Q: How can a small helical binder grip a surface crowded with arginines and other polar side chains, where exposed hydrophobic groups are scarce? That is the problem at this site on the phenylalanine-tRNA ligase class II N-terminal domain-containing protein from Hymenobacter.

The target is: MTVPTFDFSALDTKAACDEALTPARALLKDLTNRDINLDYRGDKAETRADNAKNTLIGVQSRLDGVNDQLADLPAGTSRRRLELEAEQARLVAQQKELALRGASGAAQALAELAEVRTEAELEVVTAFVTQLEAHRETRTA

The starting minibinder, 83 residues long, is: SKPPLSPEAQAVLDAFIEVVKSEDSLDDIIDEIFDLMYDFEGDSPEAEGILDALLDVAMEYKEKDDLAEGKEKIVAEYVRLNQ

Predicted structure:
Amino acid sequence: MTVPTFDFSALDTKAACDEALTPARALLKDLTNRDINLDYRGDKAETRADNAKNTLIGVQSRLDGVNDQLADLPAGTSRRRLELEAEQARLVAQQKELALRGASGAAQALAELAEVRTEAELEVVTAFVTQLEAHRETRTA
Amino acid sequence: SKPPLSPEAQAVLDAFIEVVKSEDSLDDIIDEIFDLMYDFEGDSPEAEGILDALLDVAMEYKEKDDLAEGKEKIVAEYVRLNQ
Repeated sequence: MTVPTFDFSALDTKAACDEALTPARALLKDLTNRDINLDYRGDKAETRADNAKNTLIGVQSRLDGVNDQLADLPAGTSRRRLELEAEQARLVAQQKELALRGASGAAQALAELAEVRTEAELEVVTAFVTQLEAHRETRTA
Repeated sequence: SKPPLSPEAQAVLDAFIEVVKSEDSLDDIIDEIFDLMYDFEGDSPEAEGILDALLDVAMEYKEKDDLAEGKEKIVAEYVRLNQ
């Protein structure tokens, strides 16, 4: 991909360059952090829908275990029962969220678009910051 | 006391928290938490545990429909757990 050459002729001083560099560096940091997460996820070979489906299986297994433990407890209030009921509520909420995120080929396509956008933007913004830093160093004031 | 995070897990979680600060949707934050929990499965139980705790916060503030405070509370919880 060919990155553009930017025109900084309107930025006459180091201070003017810094006014543009501050938000550009913030954007670069954000894109870099997103890229770190994308690189770690290693999920370009697997879809978000597939991940959600597999995670849902694990959540269901944990919920089954919690329900079995609750069924084995004596009736009445106890610290253990309250802990298990809290965990049950957490897992039910996770099931609901996972069901929502795994439903759509459109959501998968948009997630892949976001990944590609992040990589492309990272290249362009890196070039902008690098070129502006070089221009800044040529300013005497 | 918990085992320390690996440098890789620490870097991924630190980067995620910086992304949280710029997100405009708690649903997107929740989606990413689930993705990271899946990707850390079998790799880092400590990272999974931290993400599970952050998920609780994210889901609480989604129910409250309060993005700004949700993001602040997610960051604060991460700082607390990462001490």

A: Polar groups give up water when they enter an interface, so they need suitable partners in return. The binder meets this mostly helical site with three helices of its own. Structures and outcomes here are all computed, with none drawn from measurement.

Q: What happens with E18L+Y38H?

A: The calculation disfavors it, so the starting design stays. Binder Glu18 originally forms a salt bridge with target Lys29, and binder Tyr38 lies against target Asn51 and hydrogen-bonds to Asn54. Leucine cannot pair with a charge, and histidine has a shorter reach than tyrosine. The variant has no reliable predicted placement, however, and neither change can be blamed alone.

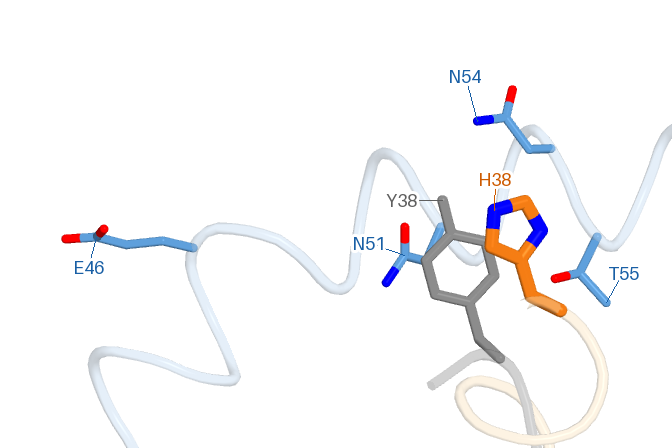
Y38H near target Glu46, Asn51, Asn54 and Thr55, with the old side chain in gray, the new one in orange and target residues in blue. These views use one predicted model apiece and draw its polar contacts as dashes; the text follows the consensus of the predictions, so the two can differ.

Q: And A11K+D31W?

A: This pair is favored and becomes the best design so far. In helix 2, binder Trp31 gives up aspartate's salt bridge to target Arg101, but still packs against Arg48 and Arg101 and also reaches Ala107. A broad aromatic ring can suit arginine's flat charged group and aliphatic stem. In helix 1, binder Lys11 rests on target Ile36, which alanine only grazed. Either change could be responsible.

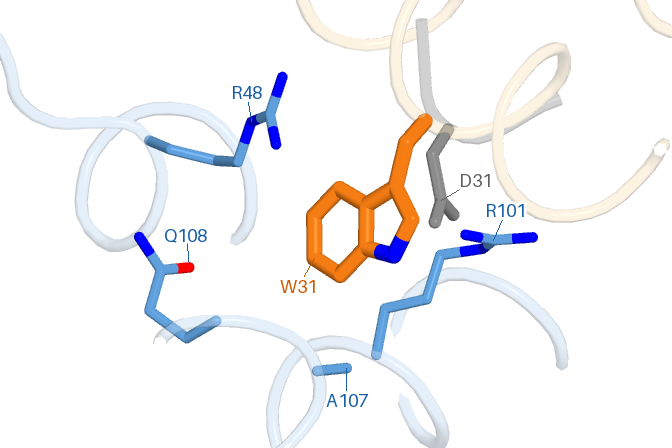
D31W with target Arg48, Arg101, Ala107 and Gln108.

Q: What does D52Y do on top of those?

A: It is disfavored and dropped. Binder Asp52, in helix 3, makes a salt bridge to target Arg90 and a hydrogen bond to Gln94. Tyrosine merely leans on that glutamine, which apparently does not repay the lost polar bonds.

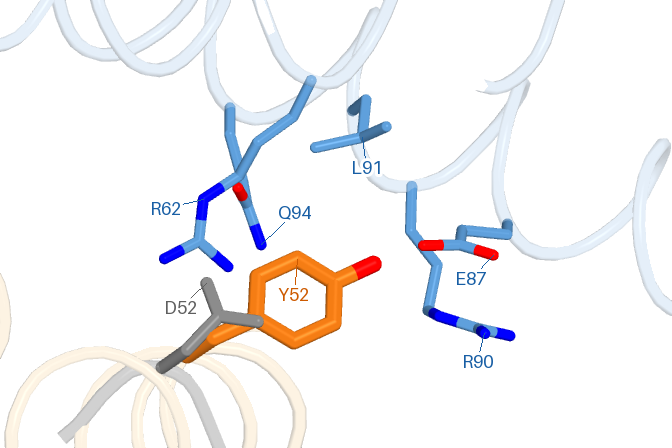
D52Y with target Arg62, Glu87, Arg90, Leu91 and Gln94.

Q: How does Y38N fare?

A: The calculation favors it, and it is carried forward. At this stage binder Tyr38 hydrogen-bonds to target Glu46 and Asn54. Asparagine bonds to target Thr55 instead while staying against Asn51, and binder Asp52 gains a salt bridge to target Arg62. The compact amide may let these polar surfaces fit together better.

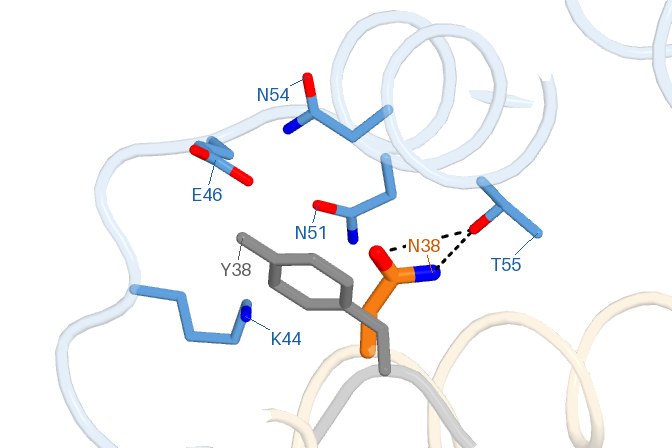
Y38N with target Lys44, Glu46, Asn51, Asn54 and Thr55.

Q: What about D35Q+D52E?

A: That design is strongly disfavored, and neither change stays. Binder Gln35 still touches target Arg41 but lacks aspartate's salt bridges to Arg41 and Arg48. Binder Glu52 keeps the bridge to target Arg90 while losing Arg62 and the hydrogen bond to Gln94. One change removes a charge and the other moves one outward, and their costs cannot be separated.

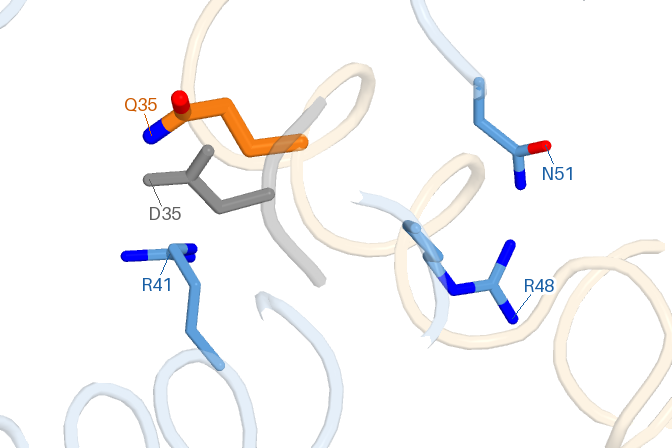
D35Q with target Arg41, Arg48 and Asn51.

Q: What does the reversal W31D show?

A: It is disfavored, so tryptophan stays. Binder Asp31 recovers its salt bridge to target Arg101 but loses the packing on Arg48 and Ala107. Since binder Lys11 is unchanged, this isolates a benefit of tryptophan, probably from the surface it covers.

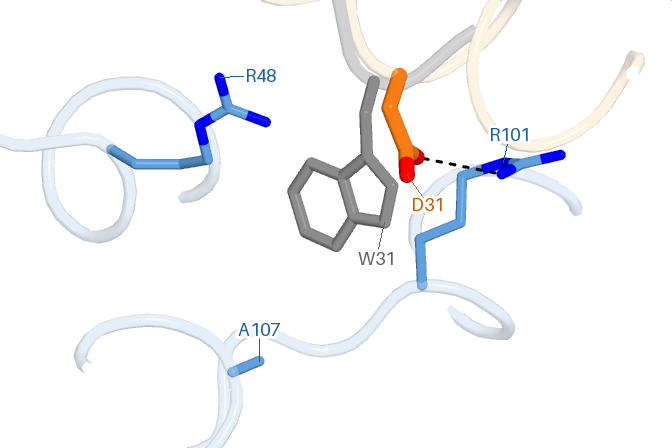
W31D with target Arg48, Arg101 and Ala107.

Q: How about F34V+E41Q+A53G?

A: Favored by the calculation, these three enter the best design so far. Binder Phe34 lay against target Glu97, Leu98 and Arg101, whereas the smaller valine keeps Leu98 and meets Asn51 and Ala52. Binder Gln41, in a loop, hydrogen-bonds to target Asn54, where glutamate had no consistent partner. Binder Asn38 gains a bond to that same asparagine. Binder position 53 makes no lasting contact before or after, and the credit belongs to the set.

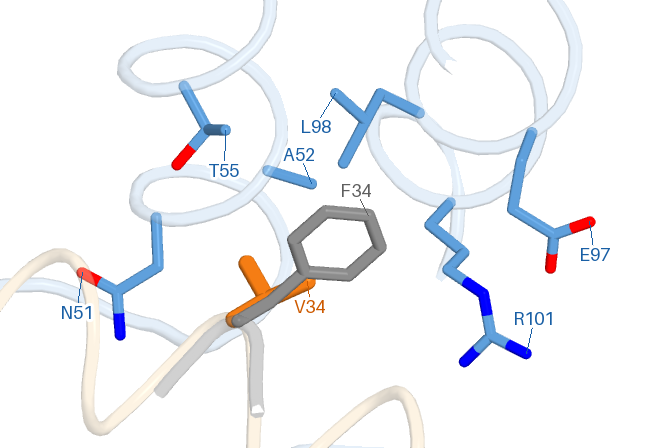
F34V with target Asn51, Ala52, Thr55, Glu97, Leu98 and Arg101.

Q: What comes of M37Q?

A: The calculation disfavors it, and methionine is retained. Binder Met37, in helix 2, packs against target Thr55, which glutamine hardly reaches. A backbone hydrogen bond between binder Val12 and target Asn37 also disappears. A flexible nonpolar chain may suit threonine's methyl group better than an amide does.

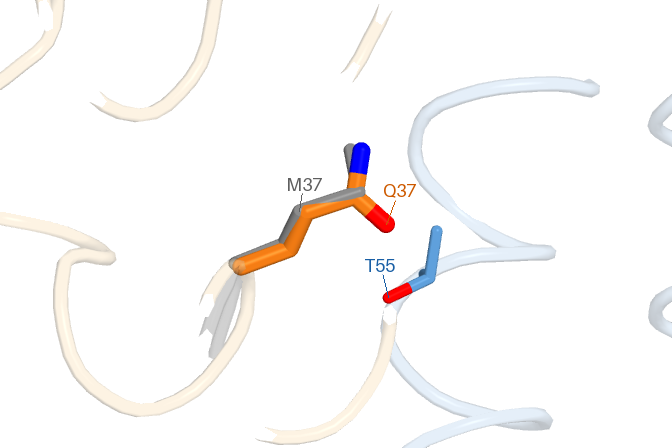
M37Q with target Thr55.

Q: And A15Y?

A: It is disfavored and set aside. Binder Ala15 nestles against target Asn33 and Ile36, while tyrosine finds no stable contact. Binder Glu8, Lys11 and Val12 lose contacts too, suggesting that the bulky ring displaces helix 1.

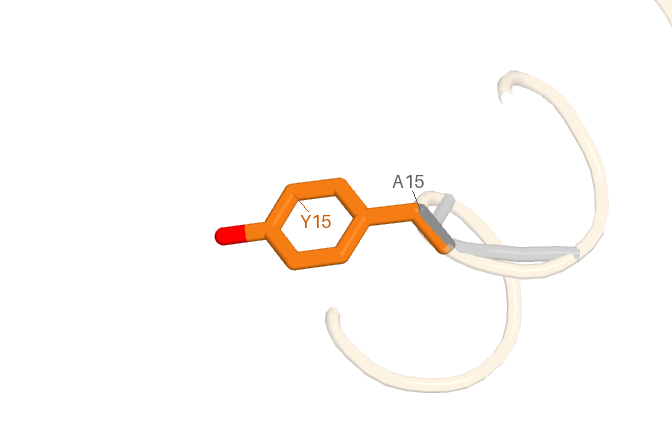
A15Y, with the old binder laid onto the new pose and no target residue near enough to draw.

Q: What does W31D do now that binder Val34 is present?

A: Here it is strongly disfavored, so tryptophan again stays. Binder Trp31 by now touches target Ser104 as well as Arg48, Arg101 and Ala107. Aspartate forms salt bridges with both arginines but misses the two small residues, and binder Ser22 loses its hydrogen bonds to target Asp30 and Arg34. Coverage seems to count for more than charge pairing at this spot.

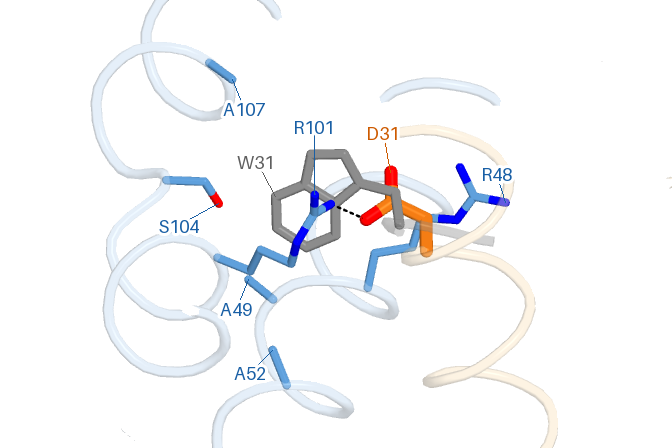
W31D with target Arg48, Ala49, Ala52, Arg101, Ser104 and Ala107.

Q: Where does F40I land?

A: It comes out about level and is not adopted. Binder Phe40 and its isoleucine replacement both rest on target Tyr40, so nonpolar contact appears sufficient here, with or without a ring.

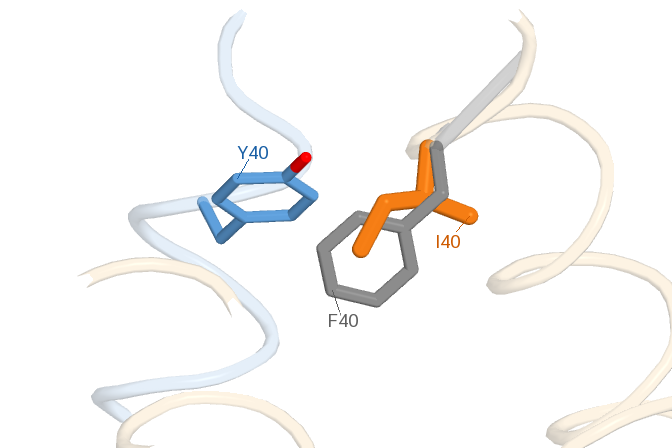
F40I with target Tyr40.

Q: What is the result for E8Q+D27W?

A: The calculation strongly disfavors the pair, and both are discarded. Binder Glu8 ordinarily lies against target Tyr40. Binder Asp27 makes a salt bridge and a backbone hydrogen bond with target Arg101, despite sitting near the like-charged Glu97. Losing that bridge or adding bulk could hurt, but the variant's placement is too uncertain to identify a cause.

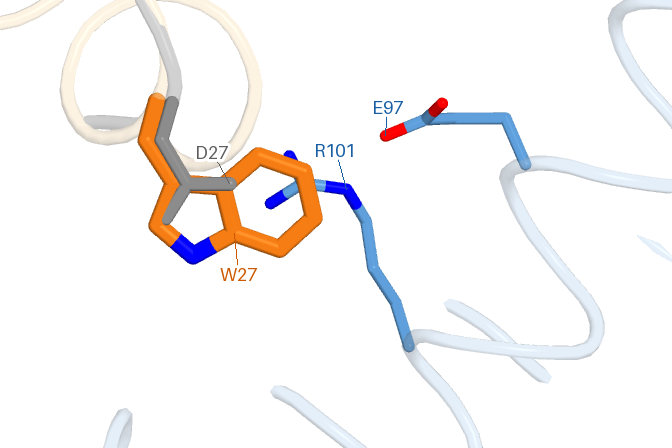
D27W with target Glu97 and Arg101, the variant laid onto the earlier design's pose.

Q: And E23R?

A: This change is heavily disfavored and left out. Binder Glu23, in the loop between helices 1 and 2, forms a salt bridge with target Arg34. No dependable pose emerges with arginine, so repulsion between the two positive charges is a plausible inference only.

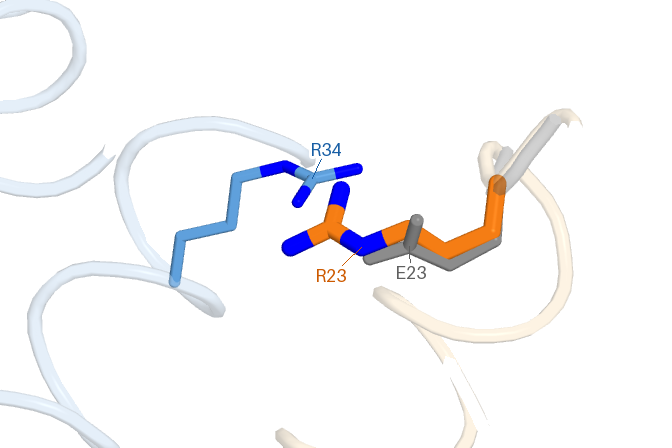
E23R with target Arg34, the variant laid onto the earlier design's pose.

Q: What does K2P do?

A: It is favored and joins the best design so far. Neither lysine nor proline holds a contact with the target from this loop at the binder's N terminus, so the contacts do not explain the gain.

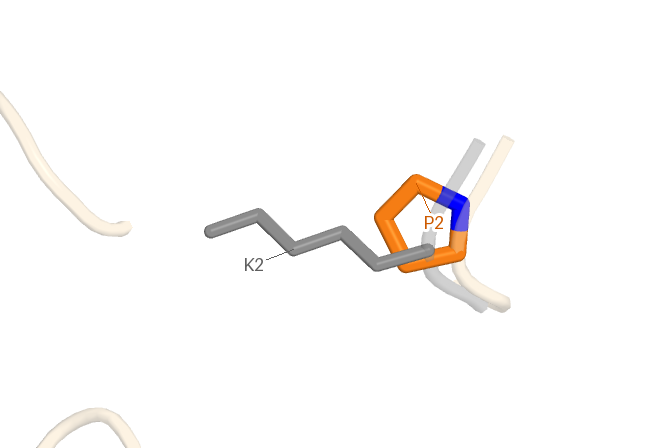
K2P, with no target residue near enough to draw.

Q: How does L36Q turn out?

A: It is disfavored by a wide margin, and leucine stays. Binder residue 36 only brushes target Arg41 in either form. Although binder Met37 gains packing on target Thr55, helix 1 loses contacts with target Ile36, Asn37 and Tyr40. Leucine may support the packing between the binder's own helices, a job for which a polar amide is poorly suited.

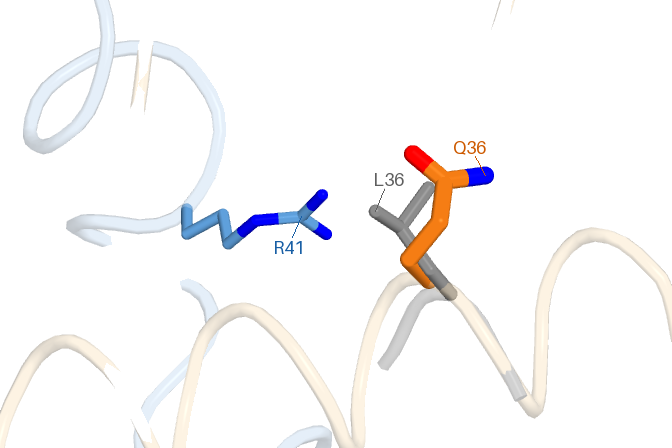
L36Q with target Arg41, the old binder laid onto the new pose.

Q: What about E8L?

A: The calculation disfavors it, so glutamate is kept. Binder Glu8 packs against target Tyr40, and leucine, though more hydrophobic, fails to hold that contact. Binder Glu32 also loses its salt bridge to target Arg48. Glutamate's reach or charge may suit this position better.

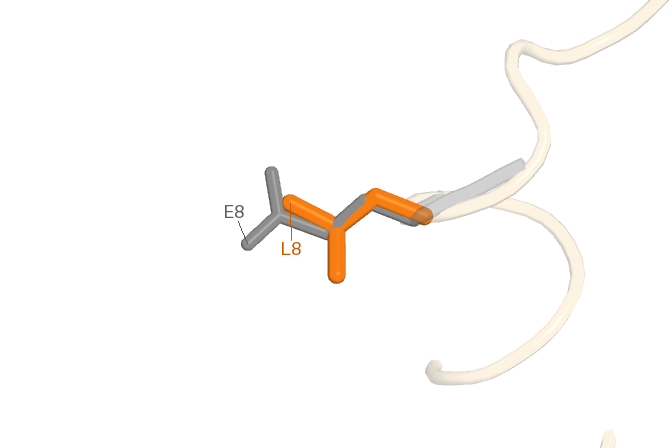
E8L, with the old binder laid onto the new pose and no target residue near enough to draw.

Q: And D39S?

A: The result is essentially a tie, and aspartate remains. Binder Ser39 preserves the packing on target Tyr40 and Arg41 but gives up salt bridges to Arg41 and Lys44. Binder Glu32 loses its bridges too, while binder Asp35 gains one to target Arg41. That neighboring acid may partly compensate.

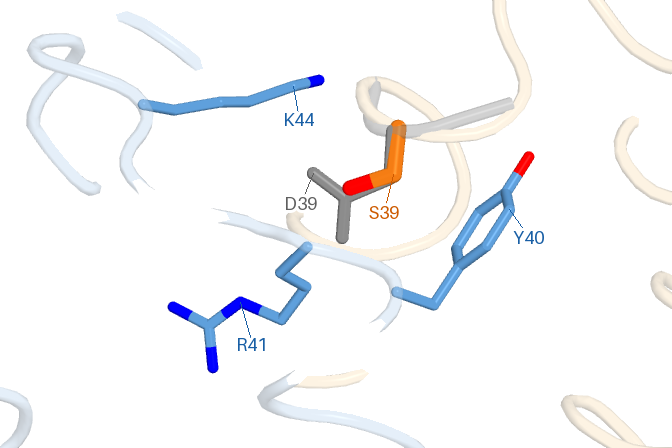
D39S with target Tyr40, Arg41 and Lys44.

Q: What happens with E8Q+K11A?

A: This design is disfavored and not taken up. Binder Gln8 loses glutamate's contact with target Tyr40, and binder Ala11 loses lysine's with target Ile36. The bridge from binder Glu32 to target Arg48 also goes. Both original side chains may pack through their aliphatic stems, but their separate contributions are unresolved.

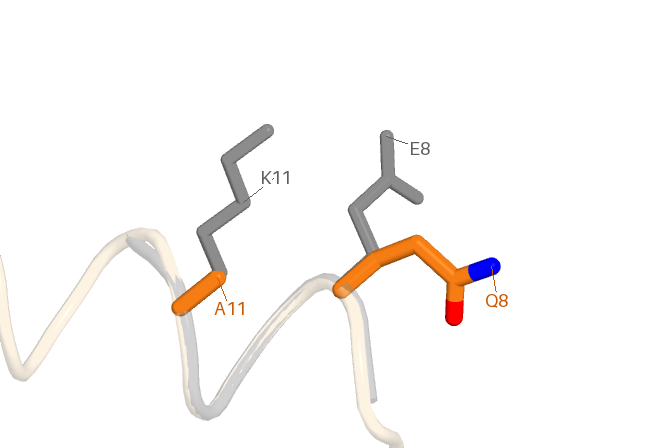
E8Q+K11A, with the old binder laid onto the new pose and no target residue near enough to draw.

Q: Which design is best overall?

A: It carries K2P+A11K+D31W+F34V+Y38N+E41Q+A53G. The calculation strongly favors it over the start and predicts its interface with confidence, though whether it really binds is unknown.

Its sequence is: SPPPLSPEAQKVLDAFIEVVKSEDSLDDIIWEIVDLMNDFQGDSPEAEGILDGLLDVAMEYKEKDDLAEGKEKIVAEYVRLNQ

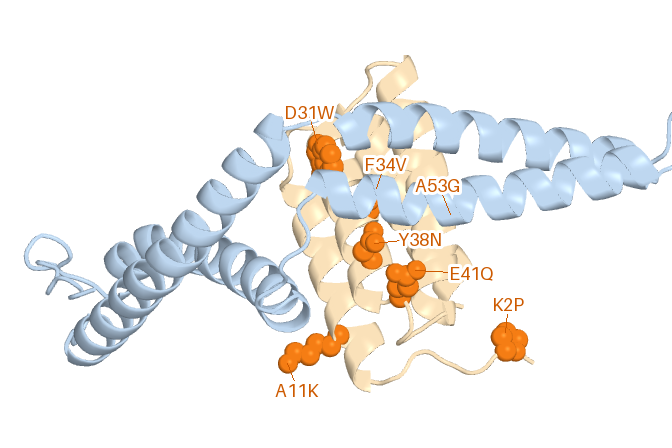
The whole final complex, with the target in pale blue, the binder in pale orange and side chains that differ from the start as orange spheres.

Q: What does this target want from a binder?

A: The predictions favor acids facing several of its arginines, together with broad packing across target Arg48, Arg101, Ser104 and Ala107. Binder Trp31 supplies that packing and is preferred to aspartate. Among the acids, single changes support binder Glu23 opposite target Arg34 and binder Asp52 opposite target Arg90. The case for binder Asp27 and Asp35 rests on paired changes.

Near target Asn51, Asn54 and Thr55, the predictions favor a compact amide at binder position 38. Binder Val34 and Gln41 also fit there, though they are supported only as part of a set. Along helix 1, they favor small Ala15 against target Asn33 and Ile36, and binder Glu8 against target Tyr40. Binder Leu36 and Met37 are both preferred to glutamine, whereas position 39 tolerates serine and position 40 isoleucine.

On these predictions, the things to avoid are bulk at binder position 15, a positive charge at 23, an aromatic ring in place of the acid at 52, and a polar replacement for Leu36, however little that residue touches the target.